# Reshaping a minibinder for methionine–tRNA ligase

The surface this binder covers on methionine–tRNA ligase is a patchwork of strands and loops, where leucine and methionine side chains lie among polar residues and exposed backbone groups. The binder is a helical protein of 72 residues that meets this surface mainly through its first two helices and their adjoining loops.

Target sequence: MSQENSNPPANSGVPSQDVEGSRITIEDFSRIQMRVGQIVEAEKVAGSRKLMKLRVDIGDEVRQVVAGIAEAYDSATLLNRKVVVVVNLKPARLMGVESNGMIVAASVDGRPVLATFTEEVPNGSLLK

Starting binder: GKSFYEILEIITKELIDLTNSFRIIYLLMSIFSYPTEEEAIKEFEKVAERIKEKSPKDYERLIKLKEKYFNQ

Folding the sequences together gives this model.
Amino acid sequence: MSQENSNPPANSGVPSQDVEGSRITIEDFSRIQMRVGQIVEAEKVAGSRKLMKLRVDIGDEVRQVVAGIAEAYDSATLLNRKVVVVVNLKPARLMGVESNGMIVAASVDGRPVLATFTEEVPNGSLLK
Amino acid sequence: GKSFYEILEIITKELIDLTNSFRIIYLLMSIFSYPTEEEAIKEFEKVAERIKEKSPKDYERLIKLKEKYFNQ
């Protein structure tokens, strides 16, 4: 059976309170693996206004991750930044650019704001 | 002209530039990780349904792009 992990974002005008029918089980949440990643390379994707190609150290490997942050972040400002990475997504690819994870950001009026950590944390640390 | 598959790639690239959703971007990119065009086309249909559920605004954009390139 399909996962119950999404509603249309728009019960249109539903407040930030719990959205009816959008709750998941802890078992559903537990299927998602997130780790601390450190950006070690960042480069805009040619031919795209929004895509940034990142190399992210997740402790035991460095992964390529593609994220729609190029209008909000310059490549140089991303280096060494620690981010939250979803690490157990199936690979995604478009026009030769591959992504093996997703970084997590808040959306503030459509502008991404990267999630990070208030204390020093080792690369690859598991988020629970 | 362009194949159906090539048109889907163009539509997907244009939609990626319009959406502000990382999840929608990843979902759209995932279409083209399948090994055959037939599989990618089937996945596009599933992705379209997921976009309709998650983001009516992005679904409207997708429909307009399909009309633009397929005259539908």

All structures and binding effects here come from computation, not experiment. Each design adds mutations to the running best, initially the starting binder, and is compared with it.

## Design 1: F4P/D17E

In helix 1, F4 has no steady target contact, while D17 hydrogen-bonds to target S48 and R49. Predicted binding is stronger, and both mutations carry forward. E17 keeps those bonds and adds a salt bridge to target R49, plausibly through its longer reach, though P4 may also contribute.

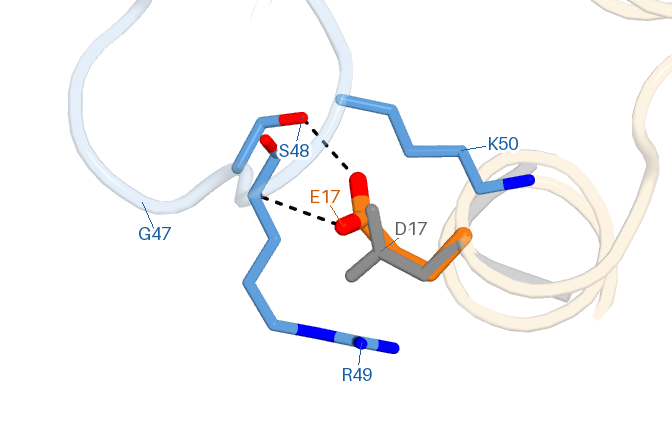
D17E beside target S48, R49 and K50, with the old side chain gray, the new one orange and target residues blue. Dashes in these pictures mark polar contacts in a single prediction; the text counts only contacts that most of the models share.

## Design 2: E17T/F22M

E17 holds that salt bridge, and F22 in helix 2 rests on a patch including target I69, I103 and A105. Predicted affinity falls. The binder cannot be placed reliably, so the cause is uncertain.

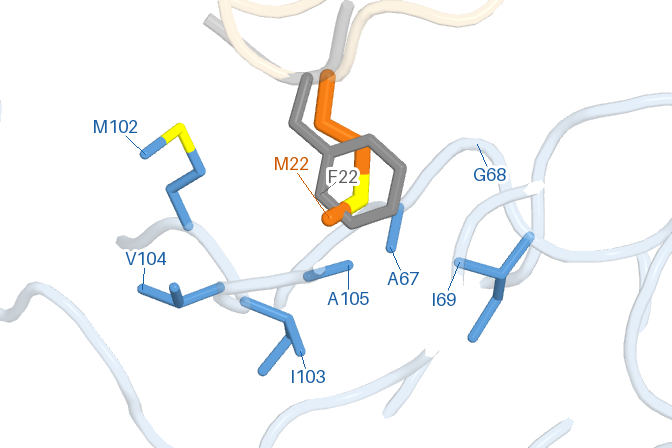
F22M near target G68, I69, I103 and A105.

## Design 3: N20D/F22E

Loop residue N20 hydrogen-bonds to target K50, while F22 covers its largely nonpolar patch. Predicted binding is much stronger, making this the running best. D20 now bonds to target S107, and E22 bonds to the backbone of target G68 while touching A67 and M102. Together, these polar contacts seem to suit the site better than aromatic packing.

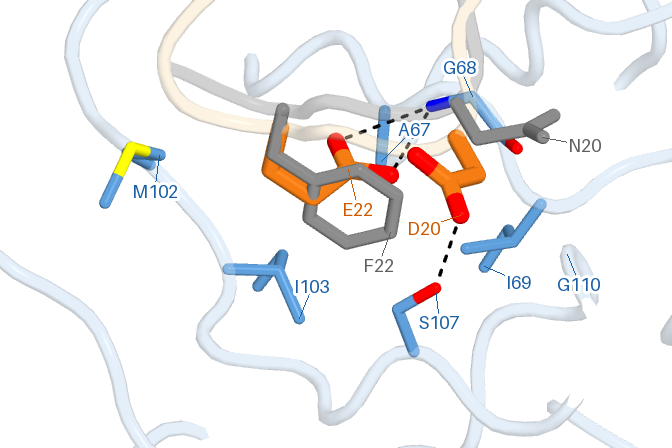
N20D/F22E among target A67, G68, M102, S107 and G110.

## Design 4: R23I/R50E

R23 in helix 2 leans on target M102; the binder's R50, in helix 3, has no steady contact. Predicted affinity rises, and both mutations stay. I23 also touches target M102 and may be a better nonpolar partner, although the pair's more negative charge could matter too.

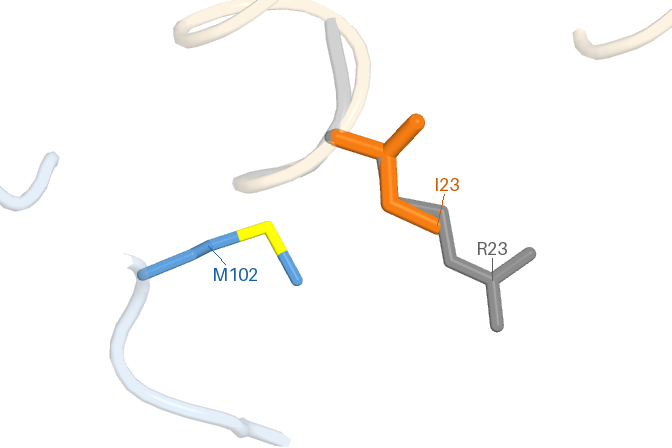
R23I beside target M102.

## Design 5: E22H/Y26Q

E22 bonds to target G68. Y26, in helix 2, nestles against target L89, A92 and G101 and hydrogen-bonds to the backbone of K90 and S99. Predicted binding weakens. The binder shifts, with H22 reaching target A105 and Q26 touching target M102, and the new contacts apparently fail to replace the old.

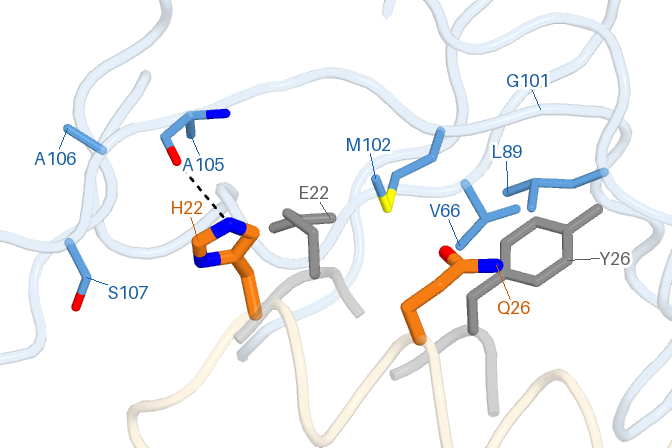
E22H/Y26Q with target L89, M102, A105 and S107.

## Design 6: K13E/E17F/I23L/S30T

K13 touches target M95, E17 bonds to the target's S48–K50 loop, I23 meets target M102, and S30 grazes target A92. Predicted affinity falls sharply. F17 loses the salt bridge and most of the hydrogen bonding, which its ring cannot supply, and L23 scarcely reaches its partner. Either loss could contribute.

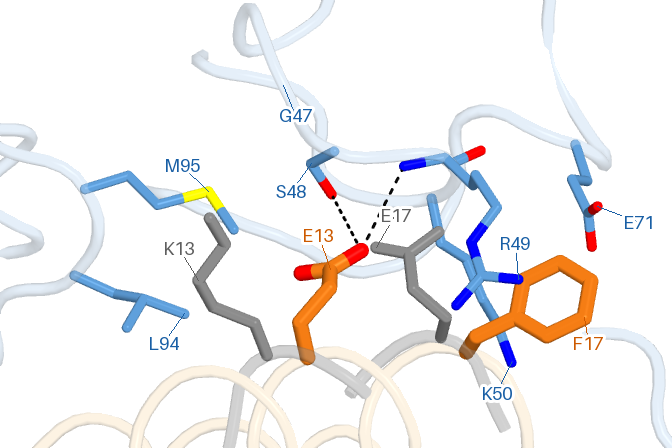
E17F and K13E near target S48, R49, K50 and M95.

## Design 7: I23M/M29Q

I23 contacts target M102, while M29 in helix 2 sits among target V66, A92, R93 and L94, pairing backbones with R93. The result is weaker predicted binding. Q29 retains only target L94, and M23 makes marginal contact. A polar amide is probably a poor substitute in methionine's largely nonpolar niche.

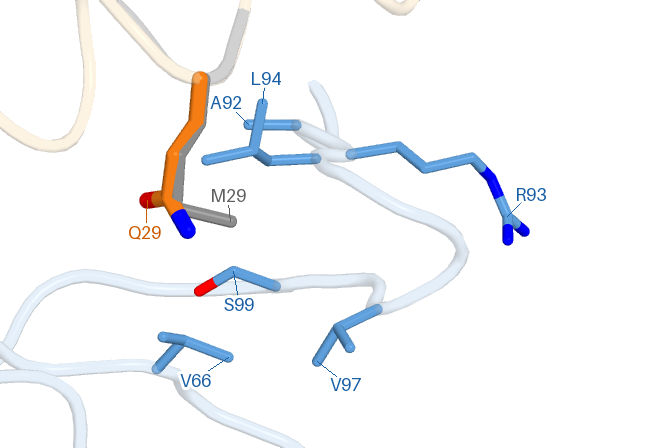
M29Q amid target V66, A92, R93 and L94.

## Design 8: I16V/S33A

I16 in helix 1 touches target L51, and loop residue S33 bonds to the backbone of target P91. Predicted affinity is essentially unchanged, so the running best stands. V16 adds contact with target L94 while A33 loses the hydrogen bond; the effects may cancel or simply be small.

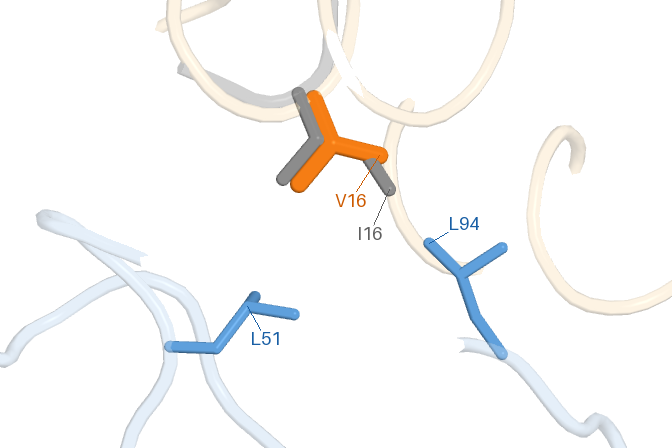
I16V beside target L51 and L94.

## Design 9: E17R/D20E/Y26N/F32H

E17, D20 and Y26 all hydrogen-bond to the target, and F32 in helix 2 lies against target L94. Predicted binding is far weaker. No dependable pose emerges, so repulsion between R17 and target R49, or loss of the tyrosine ring, is only a possible explanation.

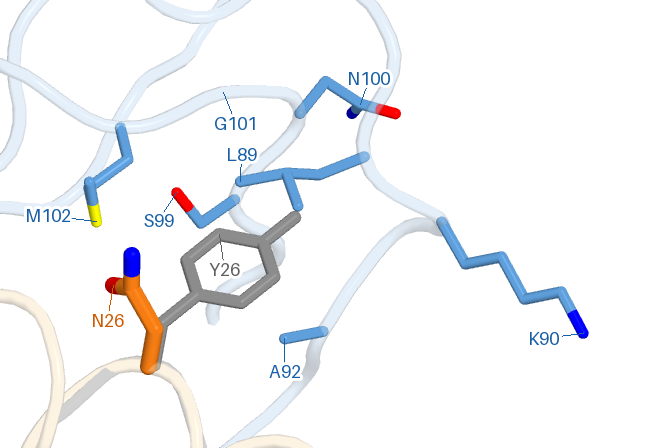
Y26N overlaid on the earlier pose, near target L89, K90, A92 and S99.

## Design 10: T19D/I23G

Loop residue T19 bonds through its backbone to target K50, and I23 covers target M102. Predicted affinity drops steeply. D19 only brushes its partner, and G23 has no steady contact. Glycine may also loosen helix 2.

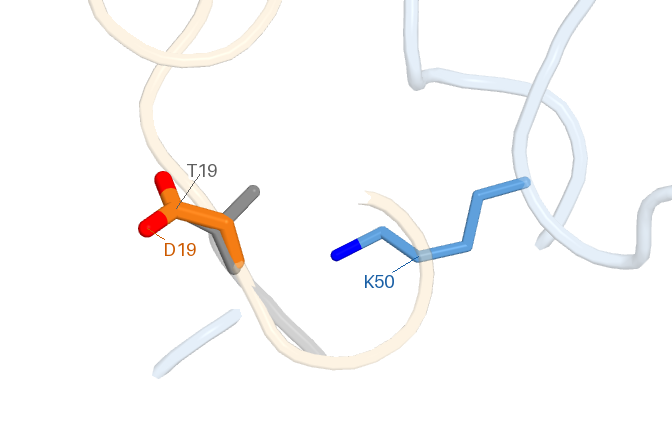
T19D beside target K50.

## Design 11: L8I/I16V/S33A/E43K

I16 and S33 contact target L51 and P91, respectively; L8 in helix 1 and E43 in helix 3 lack steady contacts. Predicted binding strengthens, and all four mutations carry forward. V16 adds target L94, and A33 settles against target A92. Since I16V/S33A alone was neutral, the gain seems to require L8I, E43K or both. Neither engages the target, so contacts do not explain their part.

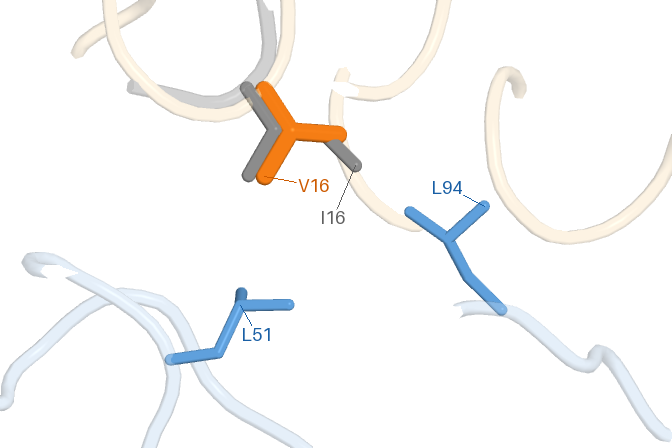
I16V with target L51 and L94.

## Design 12: D20N/I23T/I25Q/Y26R

D20 bonds to target S107, while I23, I25 and Y26 present helix 2 to target M102, L51 and L89. Predicted affinity falls a long way. The pose is too uncertain to interpret, but making this face so polar plausibly removes useful packing.

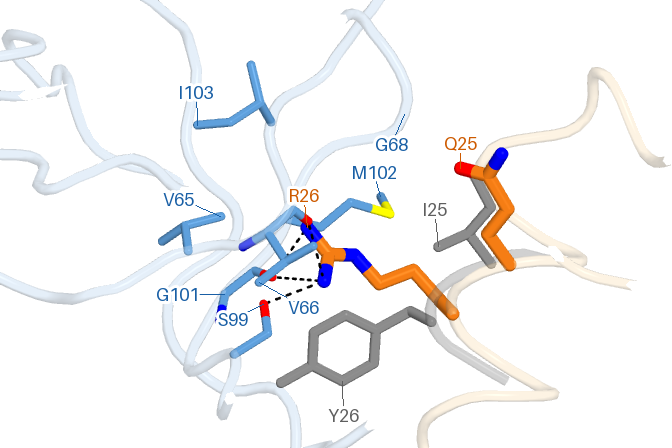
Y26R and I25Q near target V66, G68, S99 and M102.

## Design 13: I25V/Y26Q

I25 rests on target L51, and Y26 combines ring packing with bonds to the target backbone. Binding is predicted to be much weaker. The shorter V25 hardly reaches its partner, and Q26 bonds to the backbone of target V66 but loses most of tyrosine's contacts. Both replacements may leave space unfilled.

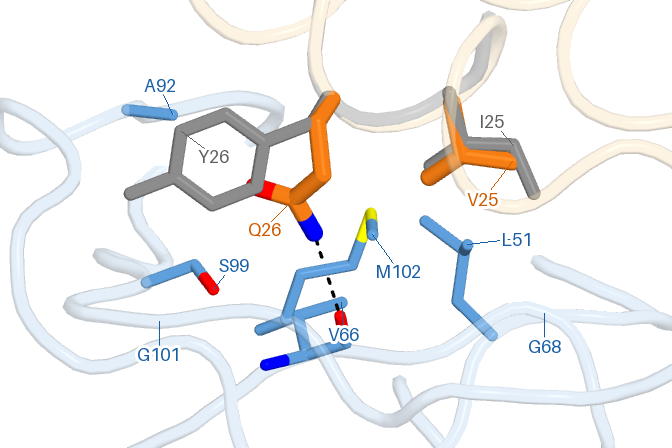
I25V/Y26Q with target L51, V66, S99 and M102.

## Design 14: D20N/E22F

D20 and E22 hydrogen-bond to target S107 and G68. Restoring the starting residues lowers predicted affinity greatly. N20 returns to target K50 and F22 to its broad patch. This supports the value of the acidic pair without separating its members.

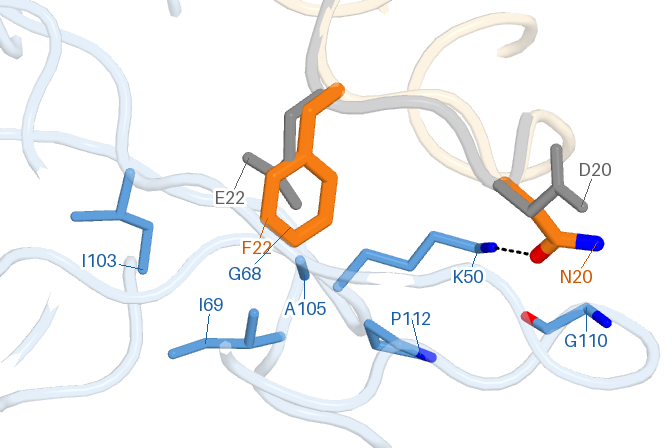
D20N/E22F among target K50, G68, I69, I103 and G110.

## Design 15: T12W/Y34H/E53V/K54L

T12 in helix 1 touches target L94, and loop residue Y34 hydrogen-bonds to target E98. E53 and K54 in helix 3 make no steady contact. Predicted binding is weaker. Neither W12 nor H34 holds on to the target, which may account for the decline.

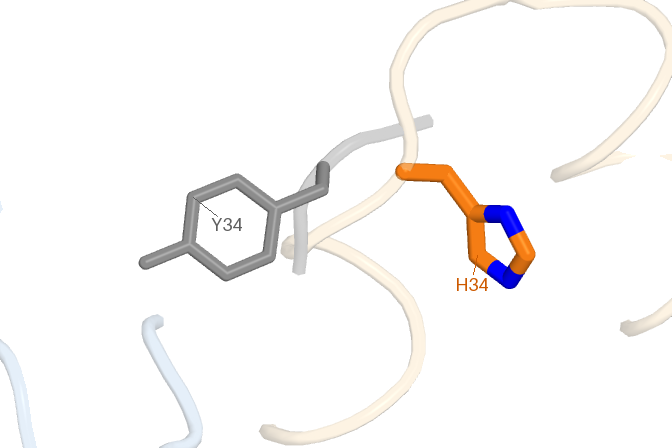
Y34H with the old binder overlaid on the new pose and no target residue close enough to draw.

## Design 16: I25K/Y34W

I25 contacts target L51, while Y34 bonds to target E98. Affinity is predicted to fall. K25 moves to target G68, and W34 loses steady contact. Lysine probably suits the leucine surface poorly, and tryptophan lacks tyrosine's hydroxyl.

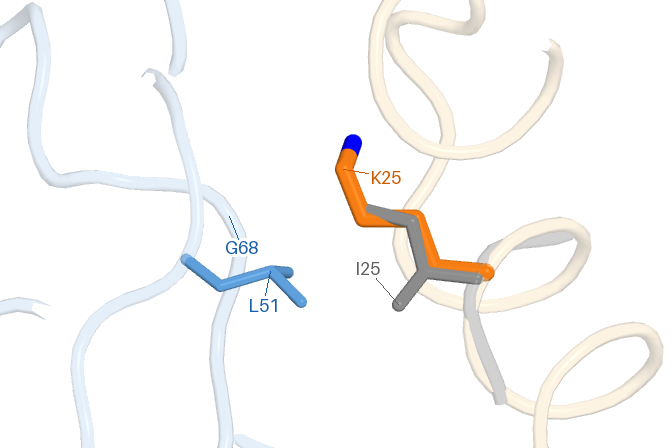
I25K near target L51 and G68.

## Design 17: E53V/K54M

Neither helix 3 residue steadily touches the target. Predicted binding stays about level, and the mutations are not kept. Their replacements also lack steady contacts. This hints that design 15 suffered at positions 12 or 34, although it carried leucine at 54.

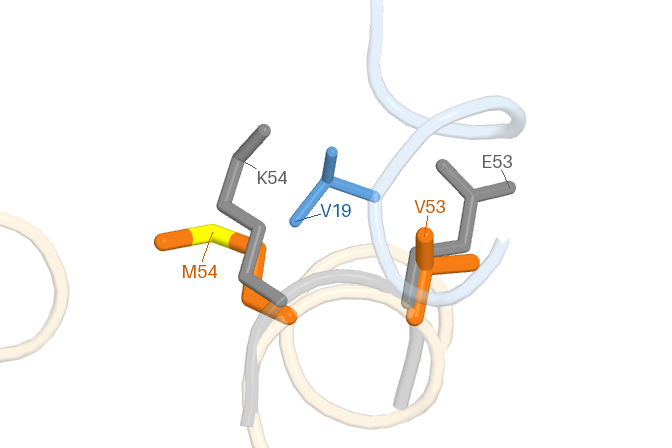
E53V/K54M with target V19.

## Design 18: S30T/F32I

In helix 2, S30 skims target A92 and F32 leans on target L94. Predicted affinity falls heavily. Both replacements keep those partners, though T12 loses target L94. The contacts do not explain so large a drop; two beta-branched residues might strain the helix.

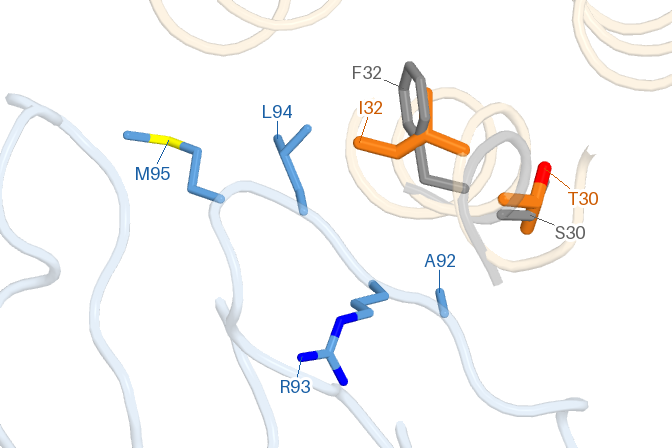
S30T/F32I near target A92, R93, L94 and M95.

## Design 19: K13R/E17L/I25L/Y26F

K13 touches target L94 and M95, I25 meets target L51, and E17 and Y26 supply hydrogen bonds. Predicted binding becomes far weaker. R13 keeps target M95 and L25 keeps target L51, but L17 nearly disengages, and F26 preserves ring packing without the bonds to the target backbone. Lost hydrogen bonding is a likely cause, though no mutation is isolated.

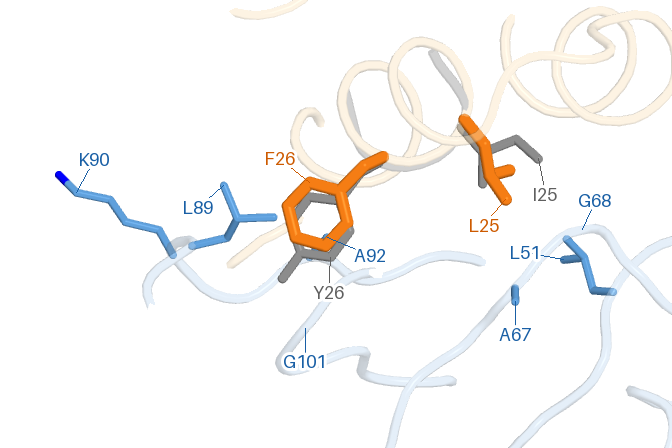
Y26F and I25L among target L51, A67, L89, K90 and A92.

## What this target wants from a binder

The overall best is design 11, with far stronger predicted binding than the start and a confidently modelled interface. It carries F4P/L8I/I16V/D17E/N20D/F22E/R23I/S33A/E43K/R50E.

Final binder: GKSPYEIIEIITKELVELTDSEIIIYLLMSIFAYPTEEEAIKKFEKVAEEIKEKSPKDYERLIKLKEKYFNQ

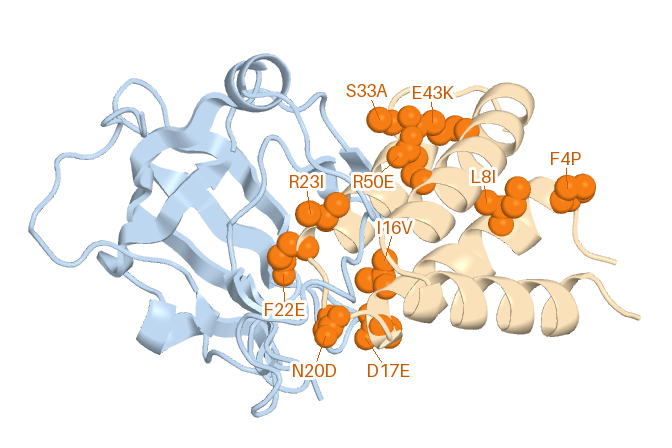
The final complex, with the target pale blue, the binder pale orange and side chains that differ from the start as orange spheres.

The predictions favor acidic hydrogen-bonding side chains at three binder positions: E17 for the target's S48–K50 loop, D20 for target S107, and E22 for the backbone of target G68. Beside them, they favor nonpolar packing from helix 2, with I23 on target M102, I25 on target L51, M29 between target V66 and L94, and F32 on target L94.

Tyrosine at 26 supplies both packing and hydrogen bonds, and every design replacing it has weaker predicted binding. Around this center, T12, K13 and V16 help cover target L94, while T19 and Y34 bond to target K50 and E98.

The predictions argue against stripping the polar groups from 17 or 26, restoring N20/F22, putting glycine at 23 or polar residues at 25 or 29, and combining S30T with F32I. Because mutations always came in groups, each preference for a single position remains an inference.